# A minibinder against a spider DUF19 domain-containing protein

The starting design was a 79-residue minibinder with three helices, modelled on a DUF19 domain-containing protein from Araneidae.

Target sequence: MVRLWCTILVLFMTMQGCFGDDLELYFQQICDSAEKCAEDGIGKKLCRINFLPSTEEELHSYCPSIARIMWCAAKSIFLWTPPSDSIENFVDSGFNLGKVICEICTYGSQLRQNYLAGISCFKDLLFDGRTYNNCIVNGHQTIHSLNLSIEGASEEERELDRMCMSTFYGLACLVVETENFCGKVASNMINEIFQKVKLLTLINCSGDNMQDLTIKFLDSKSLDRERAKIFISFFES

Starting design: MEDFGRMNLFIWLVMRFFFYFRRMFKEFKEEFKEKLERGEATEEEIRLLEFLVELYEDFLEYFRDQGFDDEEIEELLYM

Here is the predicted structure of the unmutated complex.
Amino acid sequence: MVRLWCTILVLFMTMQGCFGDDLELYFQQICDSAEKCAEDGIGKKLCRINFLPSTEEELHSYCPSIARIMWCAAKSIFLWTPPSDSIENFVDSGFNLGKVICEICTYGSQLRQNYLAGISCFKDLLFDGRTYNNCIVNGHQTIHSLNLSIEGASEEERELDRMCMSTFYGLACLVVETENFCGKVASNMINEIFQKVKLLTLINCSGDNMQDLTIKFLDSKSLDRERAKIFISFFES
Amino acid sequence: MEDFGRMNLFIWLVMRFFFYFRRMFKEFKEEFKEKLERGEATEEEIRLLEFLVELYEDFLEYFRDQGFDDEEIEELLYM
Repeated sequence: MVRLWCTILVLFMTMQGCFGDDLELYFQQICDSAEKCAEDGIGKKLCRINFLPSTEEELHSYCPSIARIMWCAAKSIFLWTPPSDSIENFVDSGFNLGKVICEICTYGSQLRQNYLAGISCFKDLLFDGRTYNNCIVNGHQTIHSLNLSIEGASEEERELDRMCMSTFYGLACLVVETENFCGKVASNMINEIFQKVKLLTLINCSGDNMQDLTIKFLDSKSLDRERAKIFISFFES
Repeated sequence: MEDFGRMNLFIWLVMRFFFYFRRMFKEFKEEFKEKLERGEATEEEIRLLEFLVELYEDFLEYFRDQGFDDEEIEELLYM
């Protein structure tokens, strides 16, 4: 459990100059002490801290420690040529997540202000079984009932397409639920994070068939106007 | 699909990420197996494989700590 959260945190934290634009020189200065990052037990403390810090004080403690871990991880994982396109996409997804974290950790940024205003309420929705039923269970049933497919697609391709559709159904539902229960500041913050992470790349849902399937799904009118707008926006990035 | 009362959106997001990670890892293993048989695997590629194996096991440990057995994990990955 602690090791899983450390590993996830490291993989999703990509460095692009949270504290500067000259990454090569900055990385050399930081990563020369990479063993200290791993051995000081700071990583264990971060893995025990709630992954979603919700106060200014928690961010103040979290952000410097995350920056150290991200730079040590970059030396170990991201500074060499990936051996395949699959690994490259995985690394790029971590890079996008790292940029979002850098913005949240930047004093005075609008994303930081909106995060602090909305994150506590959003966390309540994440851990609420009611929201899971409304967004995920209902979304799964809806996608499977529509039998959306492209002629000539293999069963494996169809299953991945259904998984992608249900994922973005669930995320669009979550953004709307966040607006309803937490207000517009919180929902805009969450939607901005989803857009900046580039979810299509992160979960490898950018296949050619997705545009046609998106049109067929929207034509079925299974989403209300608010959820449909958010759903469409995931495919415009 | 069964209603699993232990589920929440956070666990579902982790499972959805694991689903896509597992697909990427399967592809990597097949490509890497061929390299290893030809003696063309670099030390960095071997370290990456070891890291991805550890990450795979870390995901399973997390879901088991949440109270799901292997059959339940497989079923919920497709939710």

Binder helix 1 lay along a largely hydrophobic target surface that included Phe90, Leu126, Met163 and Ile203. Helix 2 met the target's N-terminal segment, and the binder's tail reached target His140. Each step was compared with the template, the best design up to that point. All structures and outcomes here are a model's predictions, plausible but untested by experiment.

## R16S and F59I

Binder Arg16 had touched target Met163 and hydrogen-bonded to Thr167, while binder Phe59 lay against target Leu4 and Ile8. The variant came out far behind in the prediction and was dropped. The model could not place it reliably, perhaps because serine lacked arginine's reach, though either substitution could have been responsible.

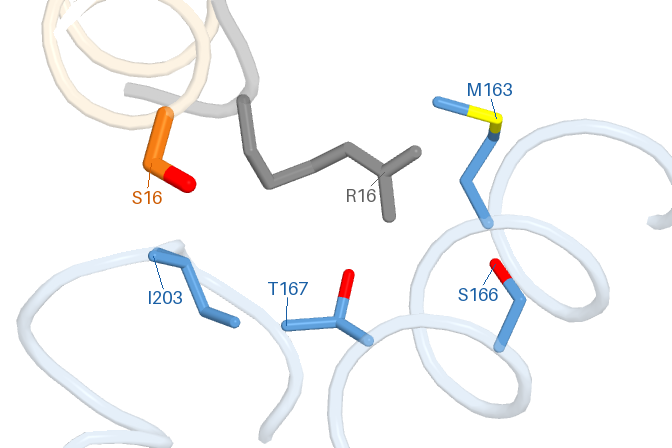
R16S overlaid on the template's pose, with the old side chain gray, the new one orange and target Met163, Ser166, Thr167 and Ile203 blue. Throughout, dashed lines are the polar contacts of just the one model drawn; the text counts only contacts that most of the models share.

## F51L and F59L

Binder Phe51 had contacted target Thr7, Leu11 and Ile77, and binder Phe59 target Leu4 and Ile8. Predicted binding was essentially unchanged, so the template stayed. Leu51 met target Ala38 and Ile42, and Leu59 grazed Cys47. Neither aromatic ring appeared essential.

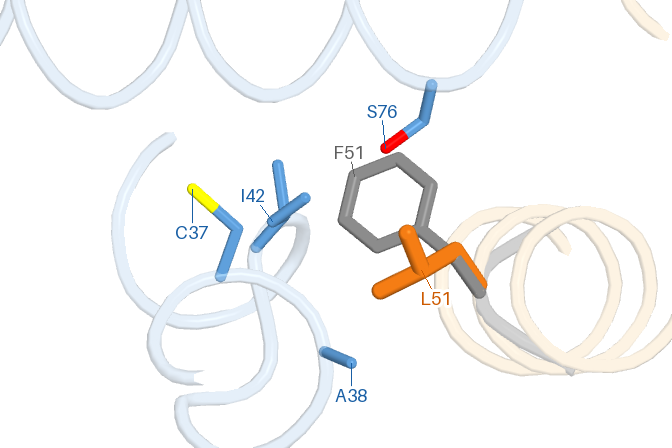
F51L near target Cys37, Ala38, Ile42 and Ser76, with the old binder overlaid on the new pose.

## R16F and F59H

This step replaced binder Arg16, which lay on target Met163 and Thr167, and binder Phe59, on target Leu4 and Ile8. The pair was predicted to diminish binding severely and was discarded. No dependable pose emerged. Phenylalanine could not supply arginine's hydrogen bond, and histidine made a hydrophobic position more polar; either might have mattered.

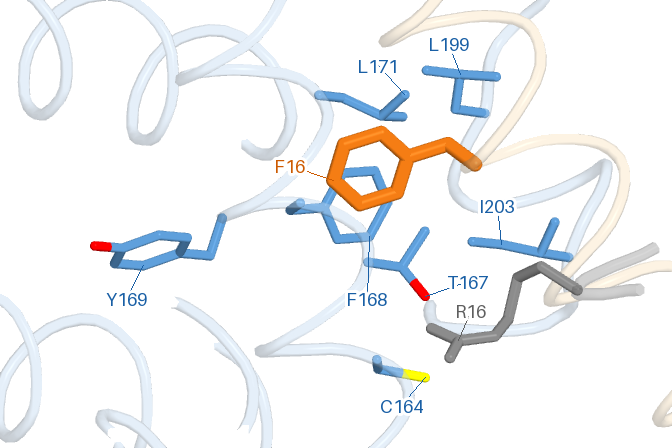
R16F overlaid on the template's pose near target Cys164, Thr167, Leu171 and Ile203.

## F10V and E54R

Binder Phe10 had rested on target Trp5, Leu126 and Phe127, and binder Glu54 formed a salt bridge with target Arg3. The prediction was about level, leaving the template in place. Val10 still met target Leu126 and Phe127 and added the target's Phe51, while Arg54 only brushed Glu39. A smaller hydrophobic residue apparently sufficed at position 10.

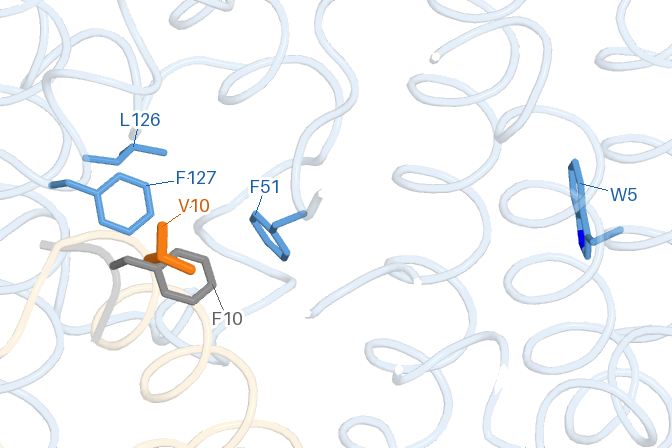
F10V among target Trp5, Phe51, Leu126 and Phe127.

## N8I and R16Y

Binder Asn8 had sat in a loop against target Phe127, and binder Arg16 against target Met163 and Thr167. This variant fell far behind in the prediction and was set aside. Its placement was uncertain. Three severe setbacks now shared the loss of Arg16, suggesting that its long, charged side chain mattered, although each included another substitution.

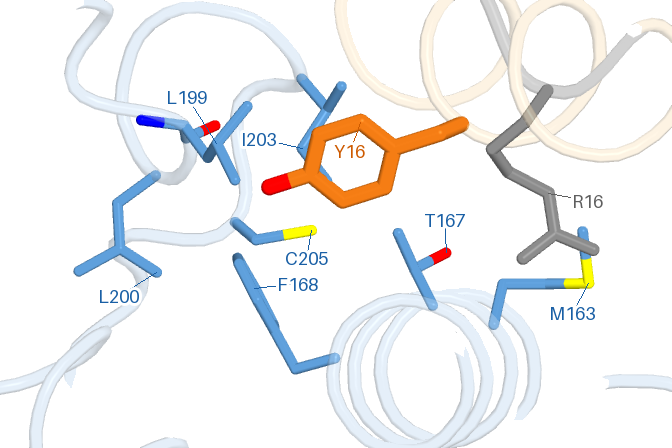
R16Y overlaid on the template's pose near target Met163, Thr167, Leu199 and Ile203.

## Y20V and Y62I

Binder Tyr20 had covered target Leu160, Cys164 and Ile203, and binder Tyr62 touched target Leu4. Predicted binding hardly moved, and the template was retained. Val20 contacted target Leu202 and Ile203, and Ile62 met Cys47. Binder Arg16 lost its hydrogen bond to target Thr167, so that bond alone probably did not explain the earlier setbacks.

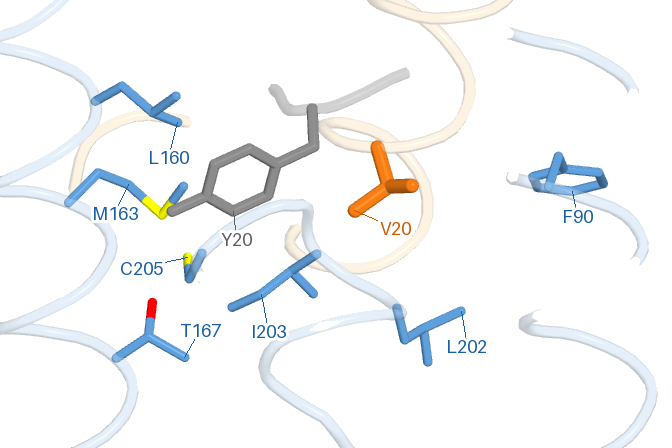
Y20V near target Leu160, Met163, Leu202 and Ile203.

## F21I and L48E

Binder Phe21 had leaned on target Phe90, and binder Leu48 on target Trp80. The pair came out behind in the prediction and was not kept. Ile21 had no consistent partner, while Glu48 gained a salt bridge to target Lys75 and a hydrogen bond to Ser76. The pose shifted, separating binder Leu9 from target Leu174 and binder Tyr20 from target Ile203. The new polar contacts seemingly did not repay the lost packing.

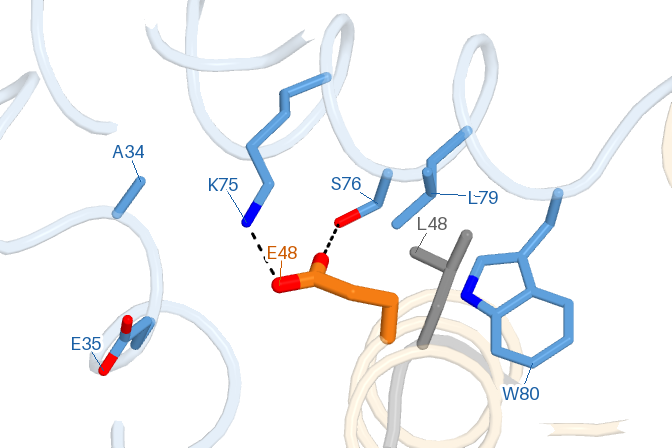
L48E near target Lys75, Ser76, Leu79 and Trp80, with the old binder overlaid on the new pose.

## M7L and F10Y

Binder Met7 had touched target Tyr132, while binder Phe10 lay against target Trp5, Leu126 and Phe127. A steep drop in predicted binding left the template unchanged. The model found no trustworthy pose. Tyrosine's hydroxyl may have suited this nonpolar patch poorly, but M7L could also have contributed.

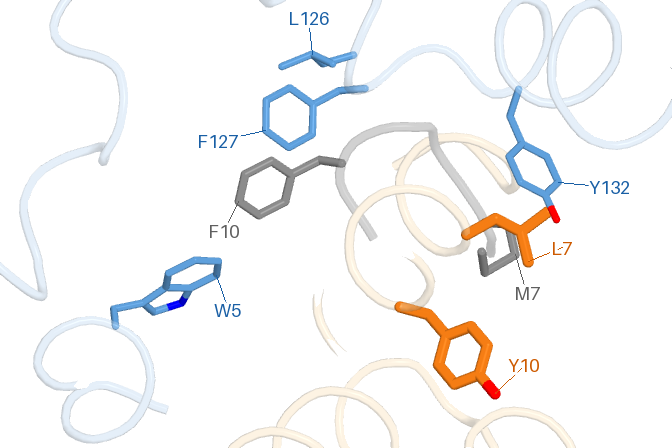
F10Y and M7L overlaid on the template's pose near target Trp5, Leu126, Phe127 and Tyr132.

## F10V and F51H

Binder Phe10, on target Trp5, Leu126 and Phe127, changed together with binder Phe51, on target Thr7, Leu11 and Ile77. The variant roughly tied in the prediction and was not adopted. Val10 again held target Leu126 and Phe127. His51 only skimmed Thr7 and Leu11, but binder Leu52 picked up Leu11, possibly compensating.

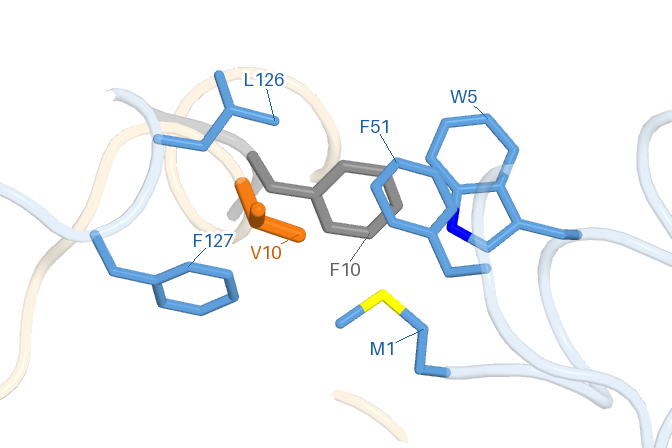
F10V beside target Trp5, Phe51, Leu126 and Phe127.

## Y20F and M79I

Binder Tyr20 had contacted target Leu160, Cys164 and Ile203, and binder Met79 target Val137 and His140. Together the substitutions were predicted to boost binding, and this design became the template. Phe20 kept tyrosine's partners and added target Met163 and Cys205, while Ile79 retained His140. Removing the hydroxyl plausibly let the ring settle into this hydrophobic patch, though its share of the gain was not isolated.

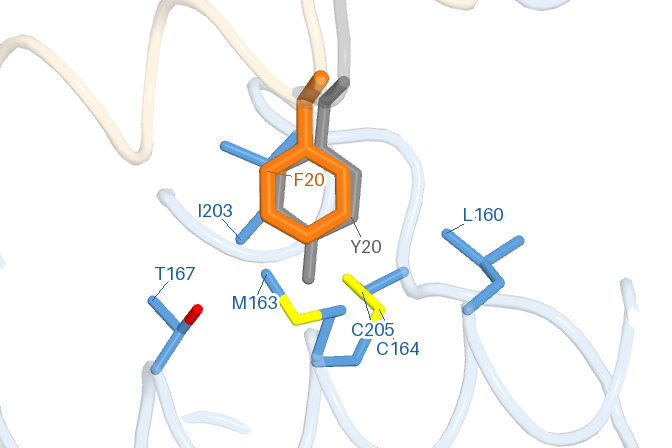
Y20F among target Leu160, Met163, Cys164, Ile203 and Cys205.

## R16M and F20Y

In the new template, binder Arg16 hydrogen-bonded to target Ser166, Thr167 and the Met163 backbone, beside the patch filled by binder Phe20. The variant landed far behind in the prediction and was rejected. Met16 touched only target Met163, and Tyr20 only Ile203 and Cys205. Methionine offered length without hydrogen-bond donors, which probably compounded the return to tyrosine.

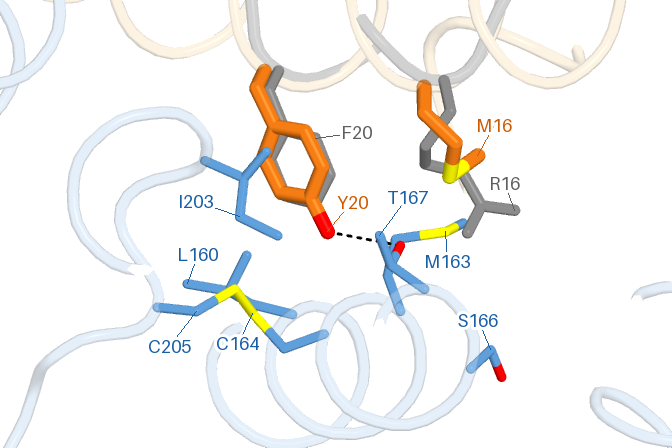
F20Y and R16M near target Met163, Ser166, Thr167, Ile203 and Cys205.

## F20L and E45Y

Binder Phe20 had spanned the patch from target Leu160 to Cys205, and binder Glu45 touched target Trp80. Predicted binding diminished, so the template stood. Leu20 reached only target Leu202 and Ile203, and Tyr45 brushed Pro83 and Ser84. Binder Arg16 also lost its bond to the target backbone. Leucine likely covered the patch less fully than phenylalanine.

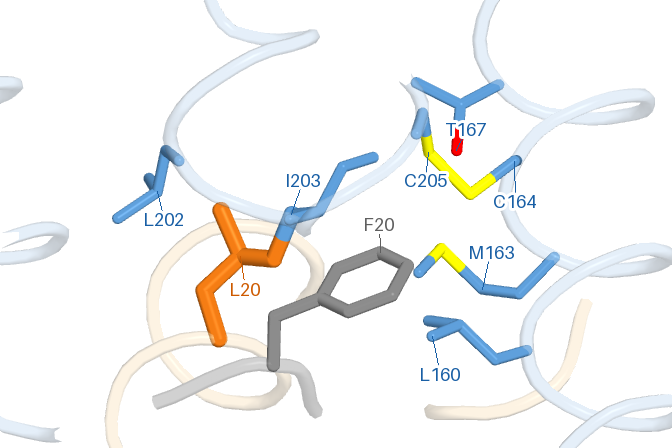
F20L near target Leu160, Cys164, Leu202 and Ile203.

## M7L and E45D

Binder Met7 had rested on target Tyr132, and binder Glu45 on target Trp80. The prediction put this pair behind, and it was dropped. Leu7 kept Tyr132, but Asp45 made no lasting contact, and binder Phe28 lost target Pro83. Aspartate may have been too short, although M7L had also featured in an earlier setback.

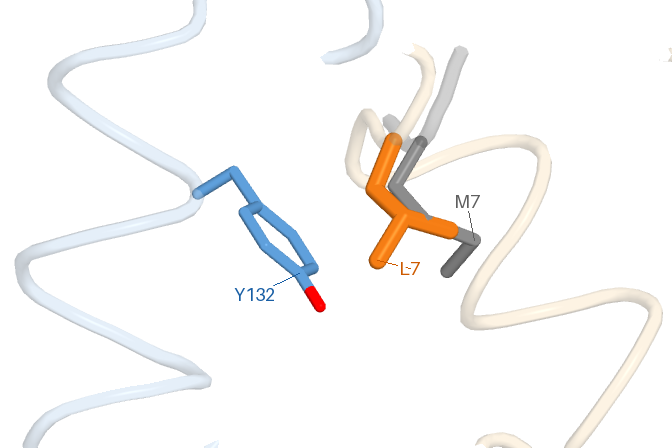
M7L beside target Tyr132.

## F28Y and E44D

Binder Phe28 had contacted target Trp80, Pro83 and Ile87, and binder Glu44 also touched Trp80. The result was a predicted draw, and the template remained. Tyr28 moved to target Ser84, and Asp44 kept Trp80. Binder Glu31 hydrogen-bonded to target Ser84 and Ser86 as binder Glu27 released Ser86, suggesting an edge able to swap partners.

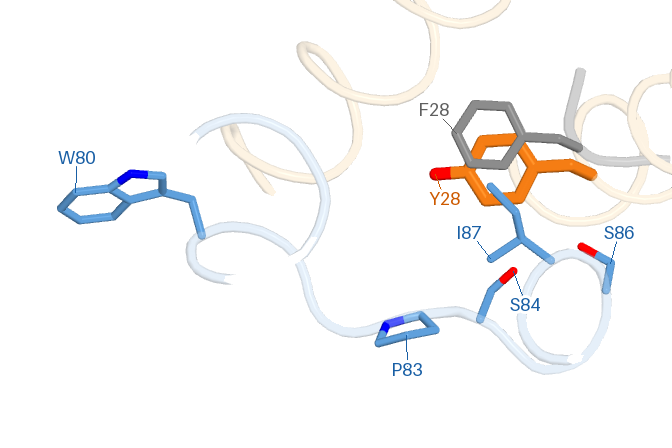
F28Y near target Trp80, Pro83, Ser84, Ser86 and Ile87.

## E27N and F51W

Binder Glu27 had hydrogen-bonded to target Ser86, and binder Phe51 in this template touched target Ile42. Predicted binding stayed much the same, so neither substitution was kept. Asn27 made no regular contact, while Trp51 met target Thr7 and Ile77. The Ser86 bond looked dispensable, and position 51 again seemed accommodating.

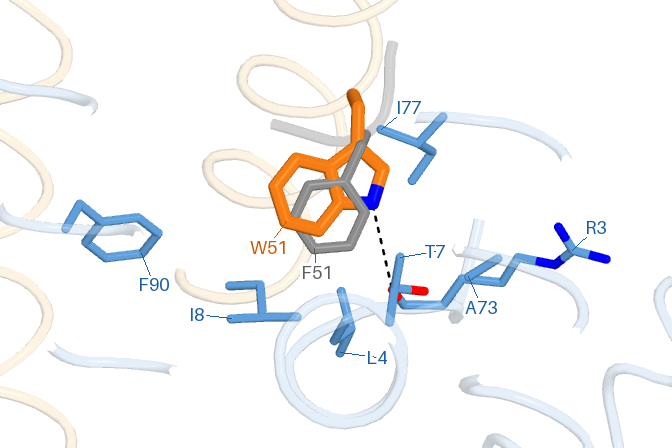
F51W near target Thr7, Ala73, Ile77 and Phe90.

## L9T and D58G

Binder Leu9 had contacted target Leu126, Thr131, Tyr132, Ile136 and Leu174, and binder Asp58 hydrogen-bonded to the backbone of target Gly43 and Lys44. The variant came out ahead in the prediction and became the template. Thr9 kept Leu126, Ile136, Leu174 and a backbone hydrogen bond to Leu126, while Gly58 grazed Lys44 and Cys47. Binder Phe51 gained target Gly43, Leu46 and Ile77. Removing aspartate may have let helix 2 sit closer, but neither substitution was tested alone.

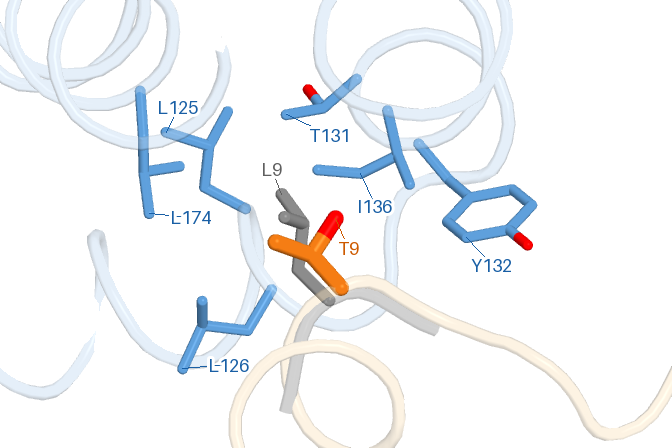
L9T among target Leu126, Thr131, Tyr132, Ile136 and Leu174.

## E54A and Y78R

Binder Glu54 had hydrogen-bonded to the backbone of target Ile42 and Gly43. Binder Tyr78 lay on target Glu159 and Met163, with a backbone bond to His140. The pair was predicted to diminish binding and was discarded. Ala54 lost consistent contact, Arg78 merely brushed Glu159, and binder Ile79 lost its bond to His140. Both helix 2 and the tail had probably loosened.

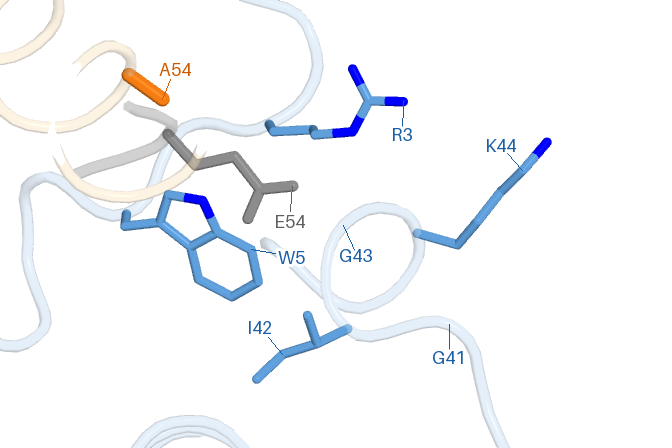
E54A near target Gly41, Ile42, Gly43 and Lys44.

## E44N and L77A

Binder Glu44 had no stable partner in this template, and binder Leu77 lightly touched target Met163. The variant trailed in the prediction, and the template held. Asn44 gained target Trp80 and a hydrogen bond to the Leu79 backbone, while Ala77 still grazed Met163. Elsewhere, binder Arg16 lost packing against target Thr167, and binder Phe51 lost target Phe90. The substituted residues' own contacts did not explain the decline.

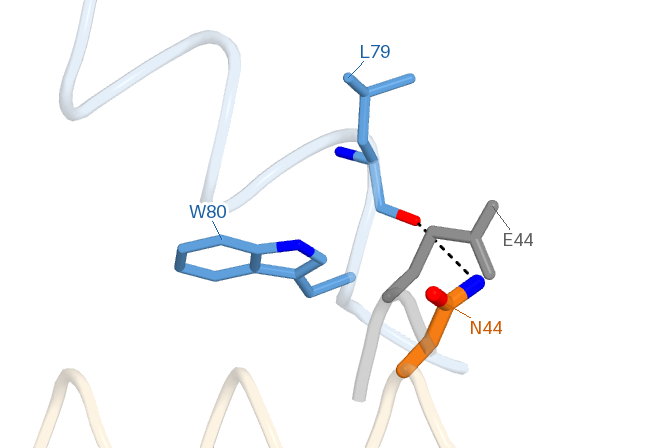
E44N beside target Leu79 and Trp80.

## The resulting design and the target's preferences

The best design carried L9T, Y20F, D58G and M79I. It came out ahead of the start in the prediction, with a confidently modelled interface.

Final design: MEDFGRMNTFIWLVMRFFFFFRRMFKEFKEEFKEKLERGEATEEEIRLLEFLVELYEGFLEYFRDQGFDDEEIEELLYI

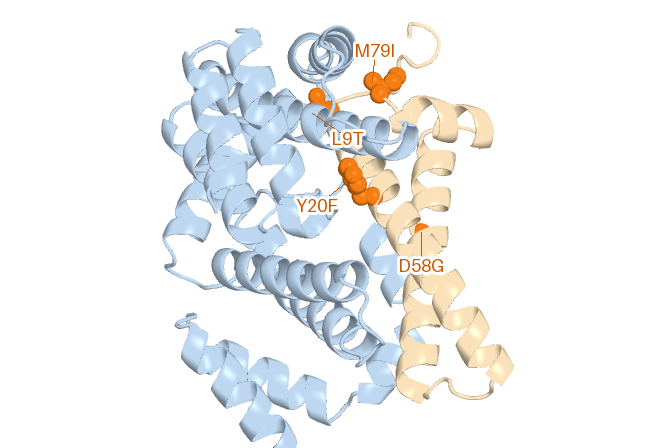
The whole final complex, with the target pale blue, the binder pale orange and side chains differing from the start as orange spheres.

All substitutions came in pairs, so individual preferences remained inferences. The predictions favored a binder anchored by helix 1, with Arg16 donating hydrogen bonds around target Met163, Ser166 and Thr167, and Phe20 covering Leu160, Cys164 and Ile203. Binder positions 9 and 10 bonded to target Leu126 through the backbone; threonine suited the first, and phenylalanine or valine the second. Binder Phe21 and Met24 supplied hydrophobic cover for target Phe90.

On helix 2, the favored design combined Gly58 with hydrophobic residues at 48, 51 and 55, and glutamates facing the target's Ile42–Gly43 backbone and Lys44. Binder Tyr78 and Ile79 held the tail at target His140. Positions 27, 28 and 51 tolerated the changes tried in level-ranking variants.

The predictions argued most strongly against replacing Arg16, and also disfavored variants with tyrosine at 10, leucine at 7, or leucine or tyrosine in place of Phe20. New polar contacts at the edge brought no predicted benefit when packing elsewhere was lost.